Scientist: The target is the [ribosomal protein bS18]-alanine N-acetyltransferase from Bacillota, and the binder is a 74-residue minibinder.

The target sequence is: MVLNQQYIIRRMTDQDLDQIMRIEHESFAIPWSRESYQSELRNHFATYLVCDVEGEVVGYGGIWVVFEEAHITNIAIAESFRSKGLGRALMQALEDVAHKKRALRVVLEVRPSNLIARNLYESLGYVITGERKHYYVDDGEDALIMTKFLF

The starting binder is: SPILSLEELKAKLRELQELIIEAMMDGDGKSVNEYAKEYRSLARQARKRYGYSPNGDDDDDDADDVDYSDLAKR

Co-folded model of the target and the binder:
Amino acid sequence: MVLNQQYIIRRMTDQDLDQIMRIEHESFAIPWSRESYQSELRNHFATYLVCDVEGEVVGYGGIWVVFEEAHITNIAIAESFRSKGLGRALMQALEDVAHKKRALRVVLEVRPSNLIARNLYESLGYVITGERKHYYVDDGEDALIMTKFLF
Amino acid sequence: SPILSLEELKAKLRELQELIIEAMMDGDGKSVNEYAKEYRSLARQARKRYGYSPNGDDDDDDADDVDYSDLAKR
Repeated sequence: MVLNQQYIIRRMTDQDLDQIMRIEHESFAIPWSRESYQSELRNHFATYLVCDVEGEVVGYGGIWVVFEEAHITNIAIAESFRSKGLGRALMQALEDVAHKKRALRVVLEVRPSNLIARNLYESLGYVITGERKHYYVDDGEDALIMTKFLF
Repeated sequence: SPILSLEELKAKLRELQELIIEAMMDGDGKSVNEYAKEYRSLARQARKRYGYSPNGDDDDDDADDVDYSDLAKR
């Protein structure tokens, strides 16, 4: 299903954090704190974007661009807005940030069990390049490391 | 001799990028500060000695003196 409402992707601001924290707690077993997101808004390596549908924040994501290497931090879409193409749109916007900053690659971690996210990333050109043993502290699941090379 | 080859400088620059990312994952702003300074120093050496400019435009980045000591833990 394709979203038939208009949306925009814009920079995250401090005023978004109430809505972001609600999505964060529904999306992640170990959510970041509000203070962590506030710190990220001051981090010069970081760019955070929100997906805004008619004034409502329905998704967000972040990227660190450290010279030649970019790293997706978090990406989440509110449950009622999933499977409508917003995750892809947000990923593409984050990749555009990395491209404009001239990074050579974008790296992320994903649970092997998260097949929906893995399929999205593969469709965007990410390939498995490694793993981190026992990365997820809630259940000890390994992380797959996936990389997209930008040239 | 302590003069690094271009390939050795590139390897160190790549390693420092990874260390910065890992320090940010840990909320370790002191290490971010330290590694970013070292990266910029080695990048300047690579440019001066070999004409190599890493991607990521250091010269236009006003973050050279940014202090990450208050970076929150992830």

What is the site like?

Colleague: It spans strands, loops and helices, mixing aromatic target residues such as Phe45, Trp64 and Phe67 with charged ones such as Glu68 and Glu69. All structures and binding effects here are computed, and none is measured.

Scientist: Each step builds on the best design so far and is compared with it. What comes of Gln17Arg in the binder's first helix, with Tyr52Phe in a loop?

Colleague: The pair is expected to reduce affinity, so the start stays. Arg17 forms salt bridges with target Glu68 and Glu69, but gives up glutamine's hydrogen bonds to their backbone and sits near the target's positive Arg105. Phe52 lacks the hydroxyl that bonds to Glu68. Either replacement could be responsible.

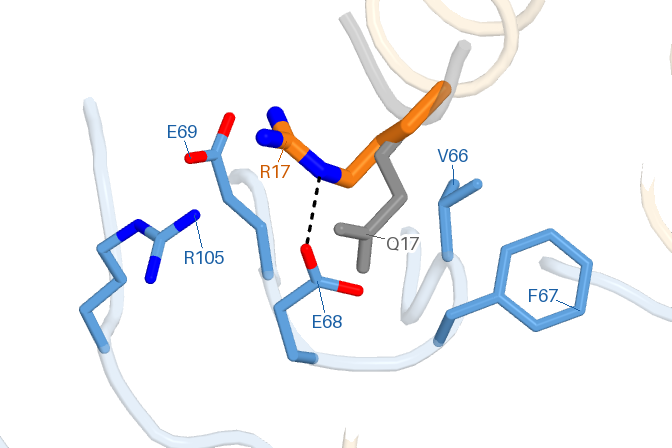
Gln17Arg is shown near target Glu68, Glu69 and Arg105, with the old side chain gray, the new one orange and target residues blue. Only one of the repeated predictions is pictured each time, with dashes for its possible hydrogen bonds; the text goes by what most predictions agree on, which may be fewer bonds.

Scientist: What about Met24Arg, further along that helix?

Colleague: It is expected to enhance affinity and is carried forward. Methionine lies against target Phe45 and Trp64, whereas arginine meets Trp32 and Trp64. The binder also shifts, bringing its Lys10, Leu13 and Arg14 against target Phe67. A positive side chain may suit those aromatic rings, though the shift could matter as much.

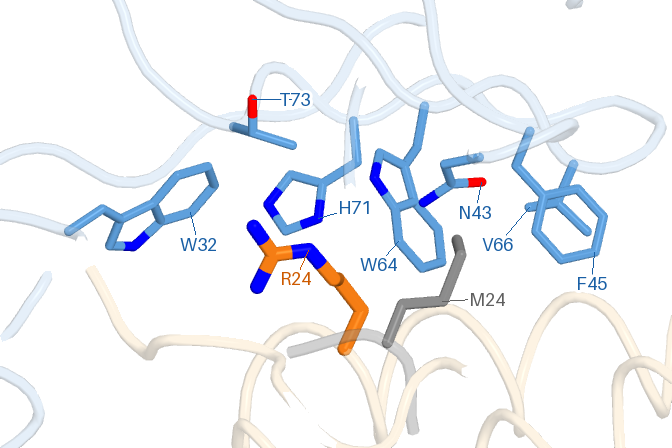
Met24Arg is shown with target Trp32, Phe45 and Trp64.

Scientist: And Asp26Val, also in the first helix?

Colleague: That is expected to reduce affinity sharply, and Asp26 stays. Aspartate forms a salt bridge with target Arg132, which uncharged valine cannot do. The variant has no reliable predicted placement, so that explanation is tentative.

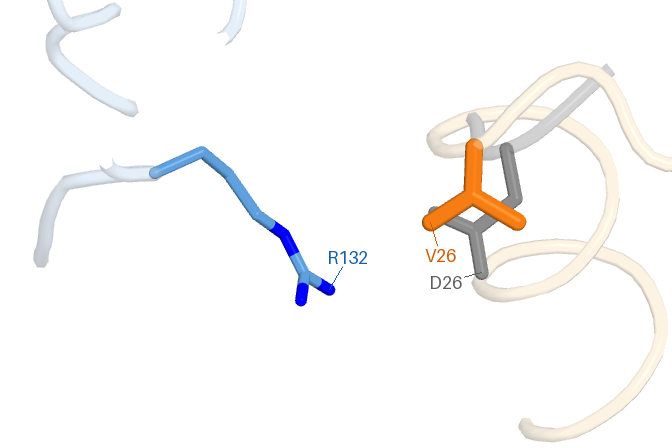
Asp26Val is shown beside target Arg132.

Scientist: How does Ala63Leu fare in the third helix?

Colleague: A large reduction in affinity is expected, so it is dropped. Alanine rests against target His44, and with leucine the binding arrangement becomes uncertain. The larger side chain may not fit there.

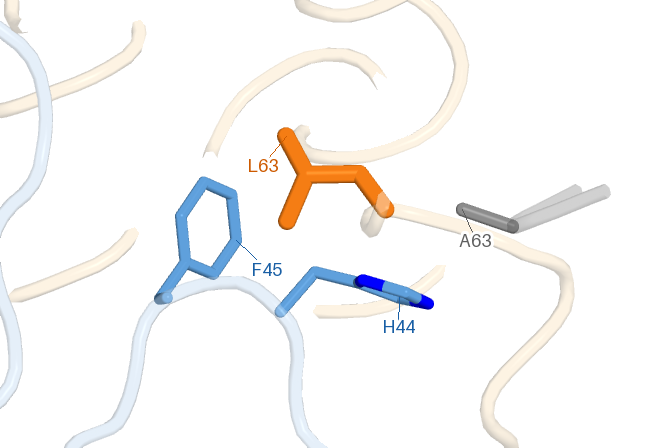
Ala63Leu is laid onto the earlier design's pose, near target His44 and Phe45.

Scientist: What happens with Tyr68Trp and Asp70Thr in the binder's tail loop?

Colleague: Together they are expected to enhance affinity, and both are kept. Tyr68 touches target Asn43, Phe45 and Trp64, while tryptophan at this stage retains only Asn43. Position 70 goes from grazing target Glu35 and Ser36 to grazing Ser36 and Ser39. Removing a negative charge near Glu35 might help, but the contacts don't clearly explain the gain. Binder Asp26 also loses its salt bridge, so that bond alone may not explain the valine result.

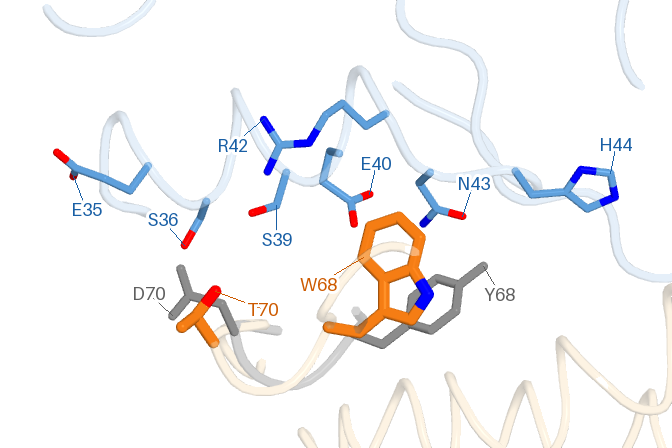
Tyr68Trp and Asp70Thr are shown with target Glu35, Ser36, Ser39 and Asn43.

Scientist: What about the loop replacement Ser53Asn, with Arg74Ala at the binder's tip?

Colleague: They are expected to reduce affinity greatly, and neither is kept. Ser53 bonds through its backbone to target Arg102. Arg74 forms a salt bridge with target Glu24, lies against Phe28 and Trp32, and hydrogen-bonds to Tyr37. Alanine could do little of that, but the variant cannot be placed reliably and the two effects are inseparable.

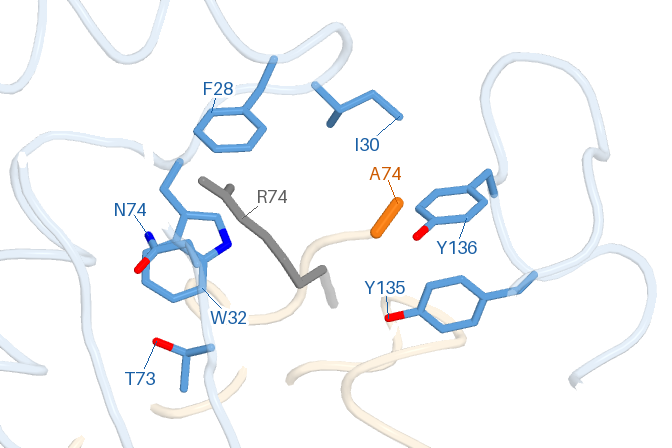
Arg74Ala is shown among target Phe28, Trp32 and Tyr136.

Scientist: And Asn55Gln, in the loop after the second helix?

Colleague: Expected affinity is much reduced, so Asn55 remains. Its amide hydrogen-bonds to the backbone of target Phe67 and Lys101. Glutamine carries the same group one carbon further out, yet yields no convincing complex, suggesting that reach matters here.

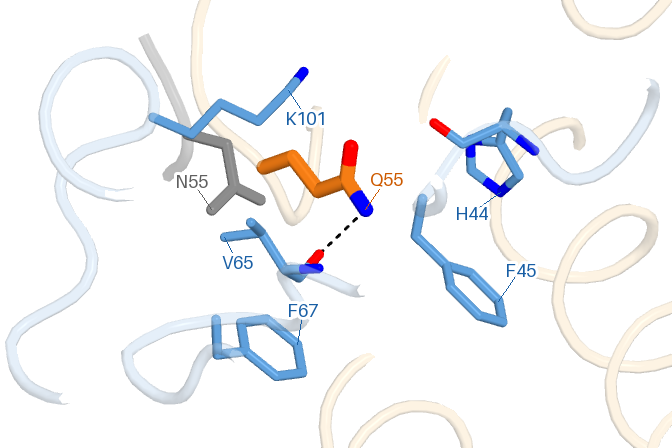
Asn55Gln is shown with target Phe67 and Lys101.

Scientist: What does Ala72Glu do in the tail?

Colleague: Predicted affinity is about the same, and alanine stays. Glutamate keeps the contact with target Trp32 and adds hydrogen bonds to Ser33 and Ser36. Those bonds may only repay the cost of drawing a charged group away from water.

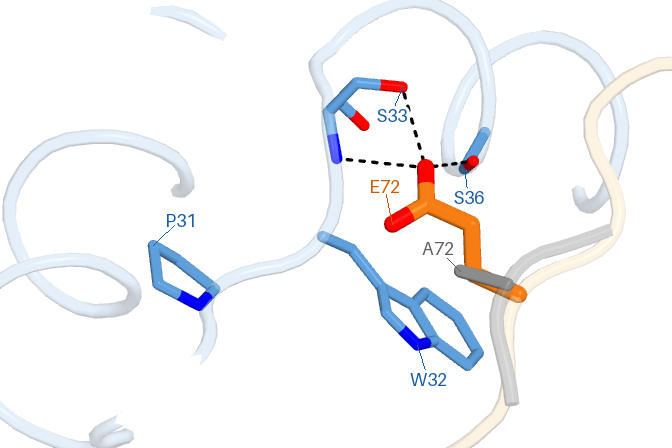
Ala72Glu is shown near target Trp32, Ser33 and Ser36.

Scientist: How about Glu18His in the first helix, with Arg40Lys in the second?

Colleague: This step is expected to leave affinity essentially unchanged and is not adopted. Histidine removes a negative charge near target Glu69 but finds no lasting contact. Lysine leans on target His44 just as arginine does.

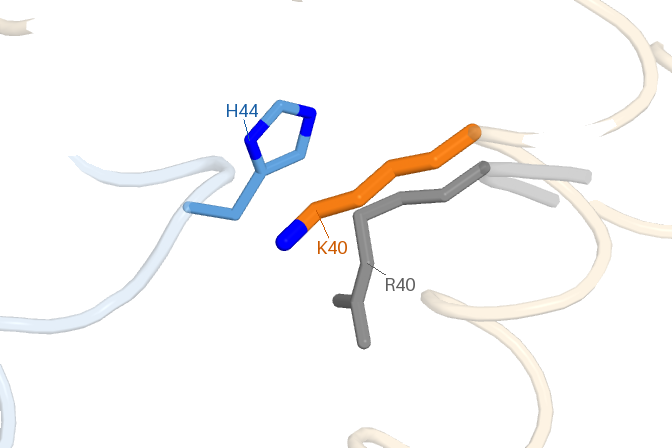
Arg40Lys is shown beside target His44.

Scientist: And Tyr39Leu in the second helix, with Arg74Met?

Colleague: A steep reduction in affinity is expected, so both are discarded. Tyr39 sits against target Phe45, Val66 and Phe67 and hydrogen-bonds to the Phe67 backbone. Leucine has neither ring nor hydroxyl, and methionine has no charge for target Glu24. Either loss could explain why no dependable binding mode emerges.

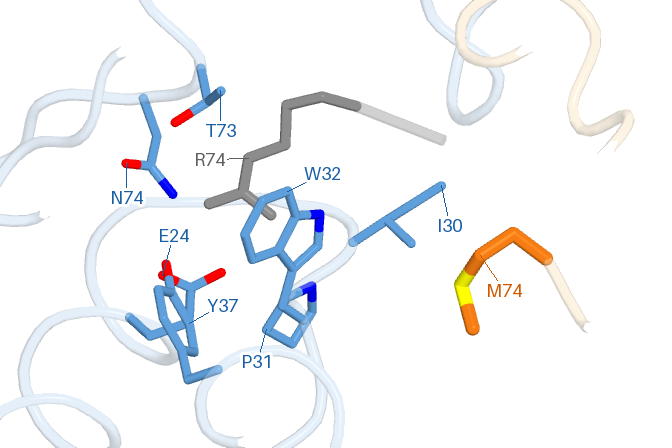
Arg74Met is laid onto the earlier design's pose, near target Glu24, Trp32 and Tyr37.

Scientist: What comes of Ala72Tyr?

Colleague: Little change in affinity is expected, and alanine again stays. Tyrosine touches target Trp32 as alanine does, while binder Arg24 loses its contact with that ring. Position 72 seems tolerant of quite different side chains.

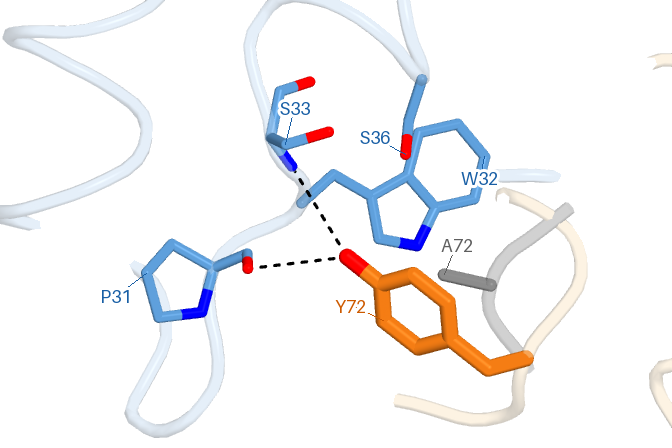
Ala72Tyr is shown with target Pro31 and Trp32.

Scientist: What about Arg74Leu alone?

Colleague: It is expected to reduce affinity severely and is set aside. Leucine could in principle lie against target Phe28 and Trp32, but cannot replace arginine's bonds to Glu24 and Tyr37. The binder's placement becomes uncertain, suggesting that hydrophobic contact is insufficient.

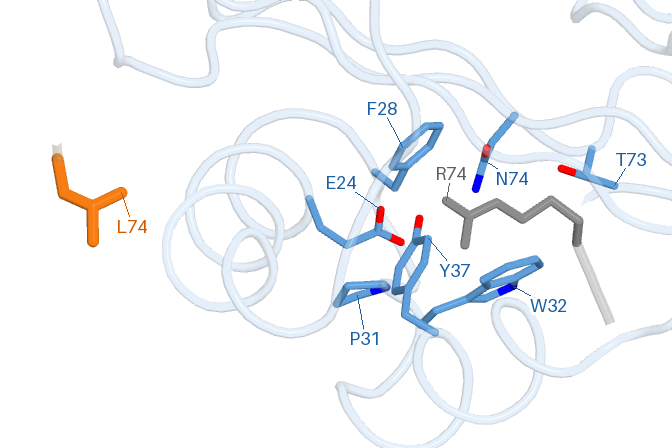
Arg74Leu is laid onto the earlier design's pose, among target Glu24, Phe28 and Trp32.

Scientist: And Arg74Thr?

Colleague: That too is expected to reduce affinity greatly, so Arg74 remains. Threonine is polar but short and neutral, and no trustworthy complex results. This pocket probably needs both length to span the target's rings and positive charge for its Glu24.

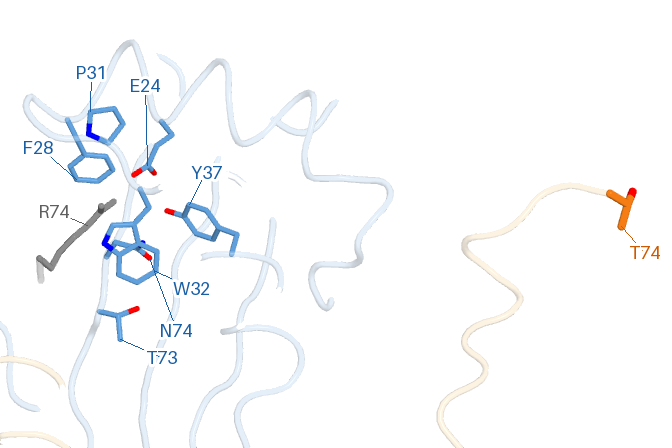
Arg74Thr is laid onto the earlier design's pose, near target Glu24, Phe28 and Tyr37.

Scientist: Back in the first helix, how does Ile21Phe fare?

Colleague: It is expected to enhance affinity and joins the best design so far. Isoleucine touches target Val66 and Glu69, while phenylalanine also reaches Trp64, Ala70 and His71, probably covering the strands more fully. Binder Arg24 leaves target Trp32 and gains a hydrogen bond to His71 and a salt bridge with Glu109. Binder Asp26 pairs with target Arg132 again.

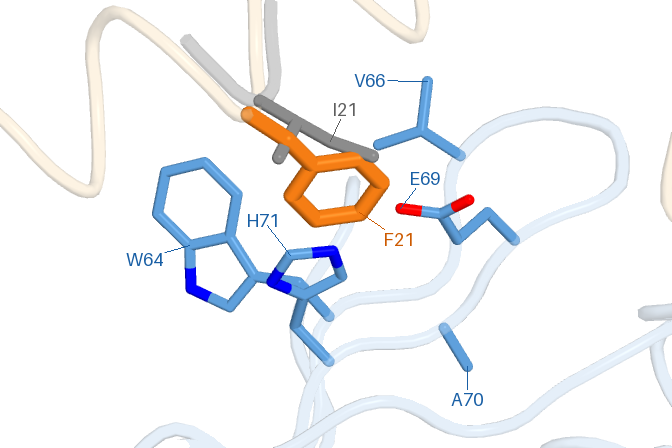
Ile21Phe is shown against target Trp64, Val66 and His71.

Scientist: What about Gln17Tyr with Phe21Tyr?

Colleague: Expected affinity is strongly reduced, and neither is retained. Tyr17 removes the amide that bonds to the backbone of target Glu68 and Glu69, while Tyr21 adds a hydroxyl to a closely surrounded ring. Either might disrupt the fit, but there is no credible bound structure to inspect.

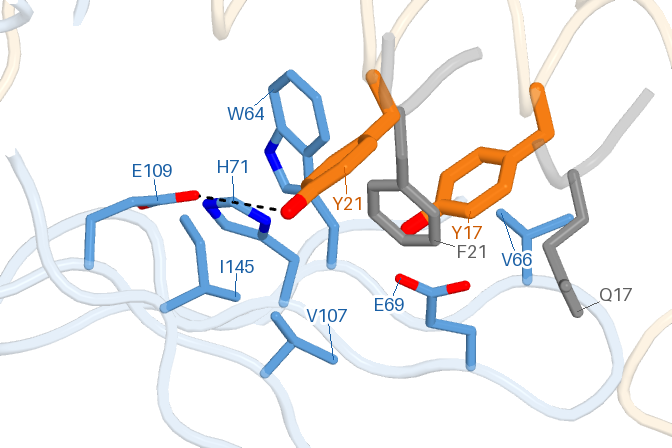
Gln17Tyr and Phe21Tyr are shown with target Trp64, Val66, Glu69 and His71.

Scientist: And Arg24Met, restoring the starting residue?

Colleague: The reversal is expected to reduce affinity sharply, so arginine stays. Methionine might still touch target Trp64, but cannot reproduce the bonds to His71 and Glu109, and the predicted arrangement is unreliable. Arginine is thus favored in both backgrounds, plausibly for its charged tip.

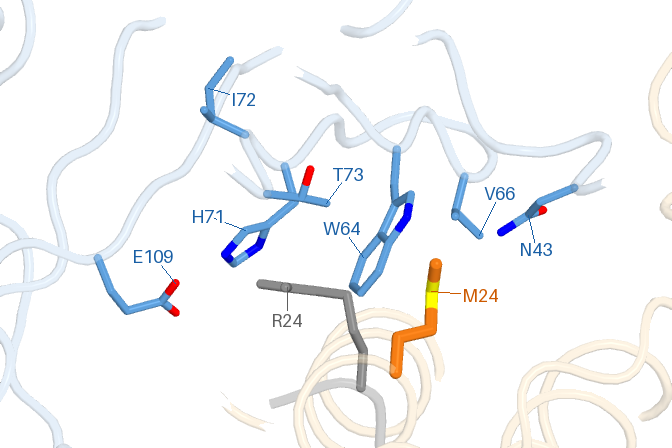
Arg24Met is shown near target Trp64, His71 and Glu109.

Scientist: What does Pro54Asp do in the loop after the second helix?

Colleague: A large reduction in affinity is expected, and proline is kept. Both residues touch target Phe67, so local contacts don't explain it. Binder Arg74 loses contacts with target Ile30 and Tyr136, although binder Arg24 and Lys73 gain packing against target His71 and Tyr135, respectively. Proline's rigidity may help position the chain that follows.

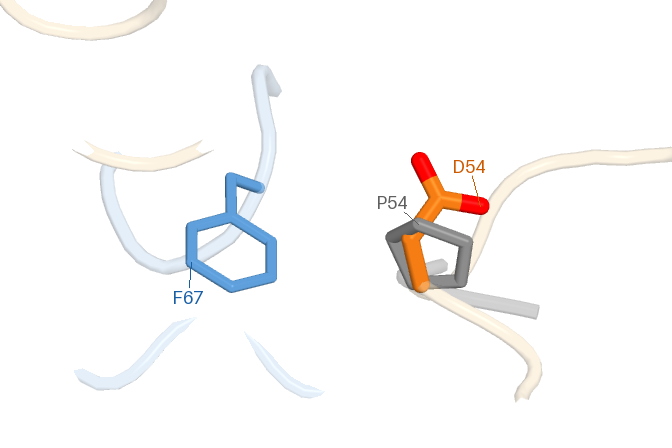
Pro54Asp is shown beside target Phe67.

Scientist: Which design is best overall?

Colleague: The one carrying Ile21Phe, Met24Arg, Tyr68Trp and Asp70Thr, which together are expected to enhance affinity greatly over the start.

Its sequence is: SPILSLEELKAKLRELQELIFEARMDGDGKSVNEYAKEYRSLARQARKRYGYSPNGDDDDDDADDVDWSTLAKR

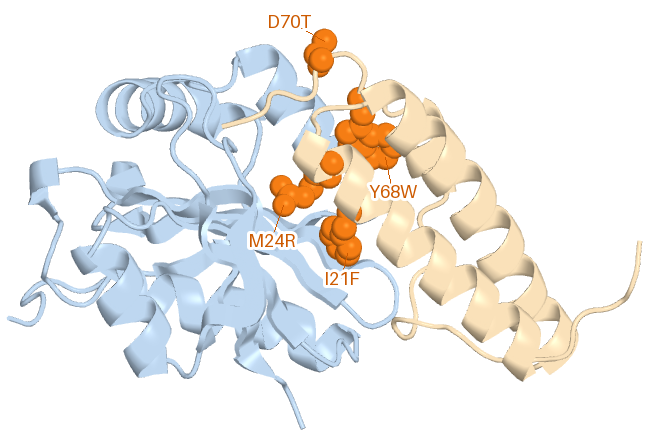
The whole final complex is shown with the target pale blue, the binder pale orange and side chains that differ from the start as orange spheres.

Scientist: So what does this target want from a binder?

Colleague: The predictions favor phenylalanine at binder position 21, over the target's strands, and two arginines that combine aromatic contact with charge pairing. Arg24 meets target Trp64 and Glu109, and Arg74 meets target Phe28, Trp32 and Glu24. They also favor Asn55 for bonding to the target's backbone, a rigid Pro54, an acidic Asp26 and a small Ala63. Support for Gln17, Tyr39, Trp68 and Thr70 comes only from paired replacements.

The changes tried at binder positions 18, 40 and 72 make little predicted difference. The predictions argue against neutral residues at 24 or 74, extra length at 55 and extra bulk at 63.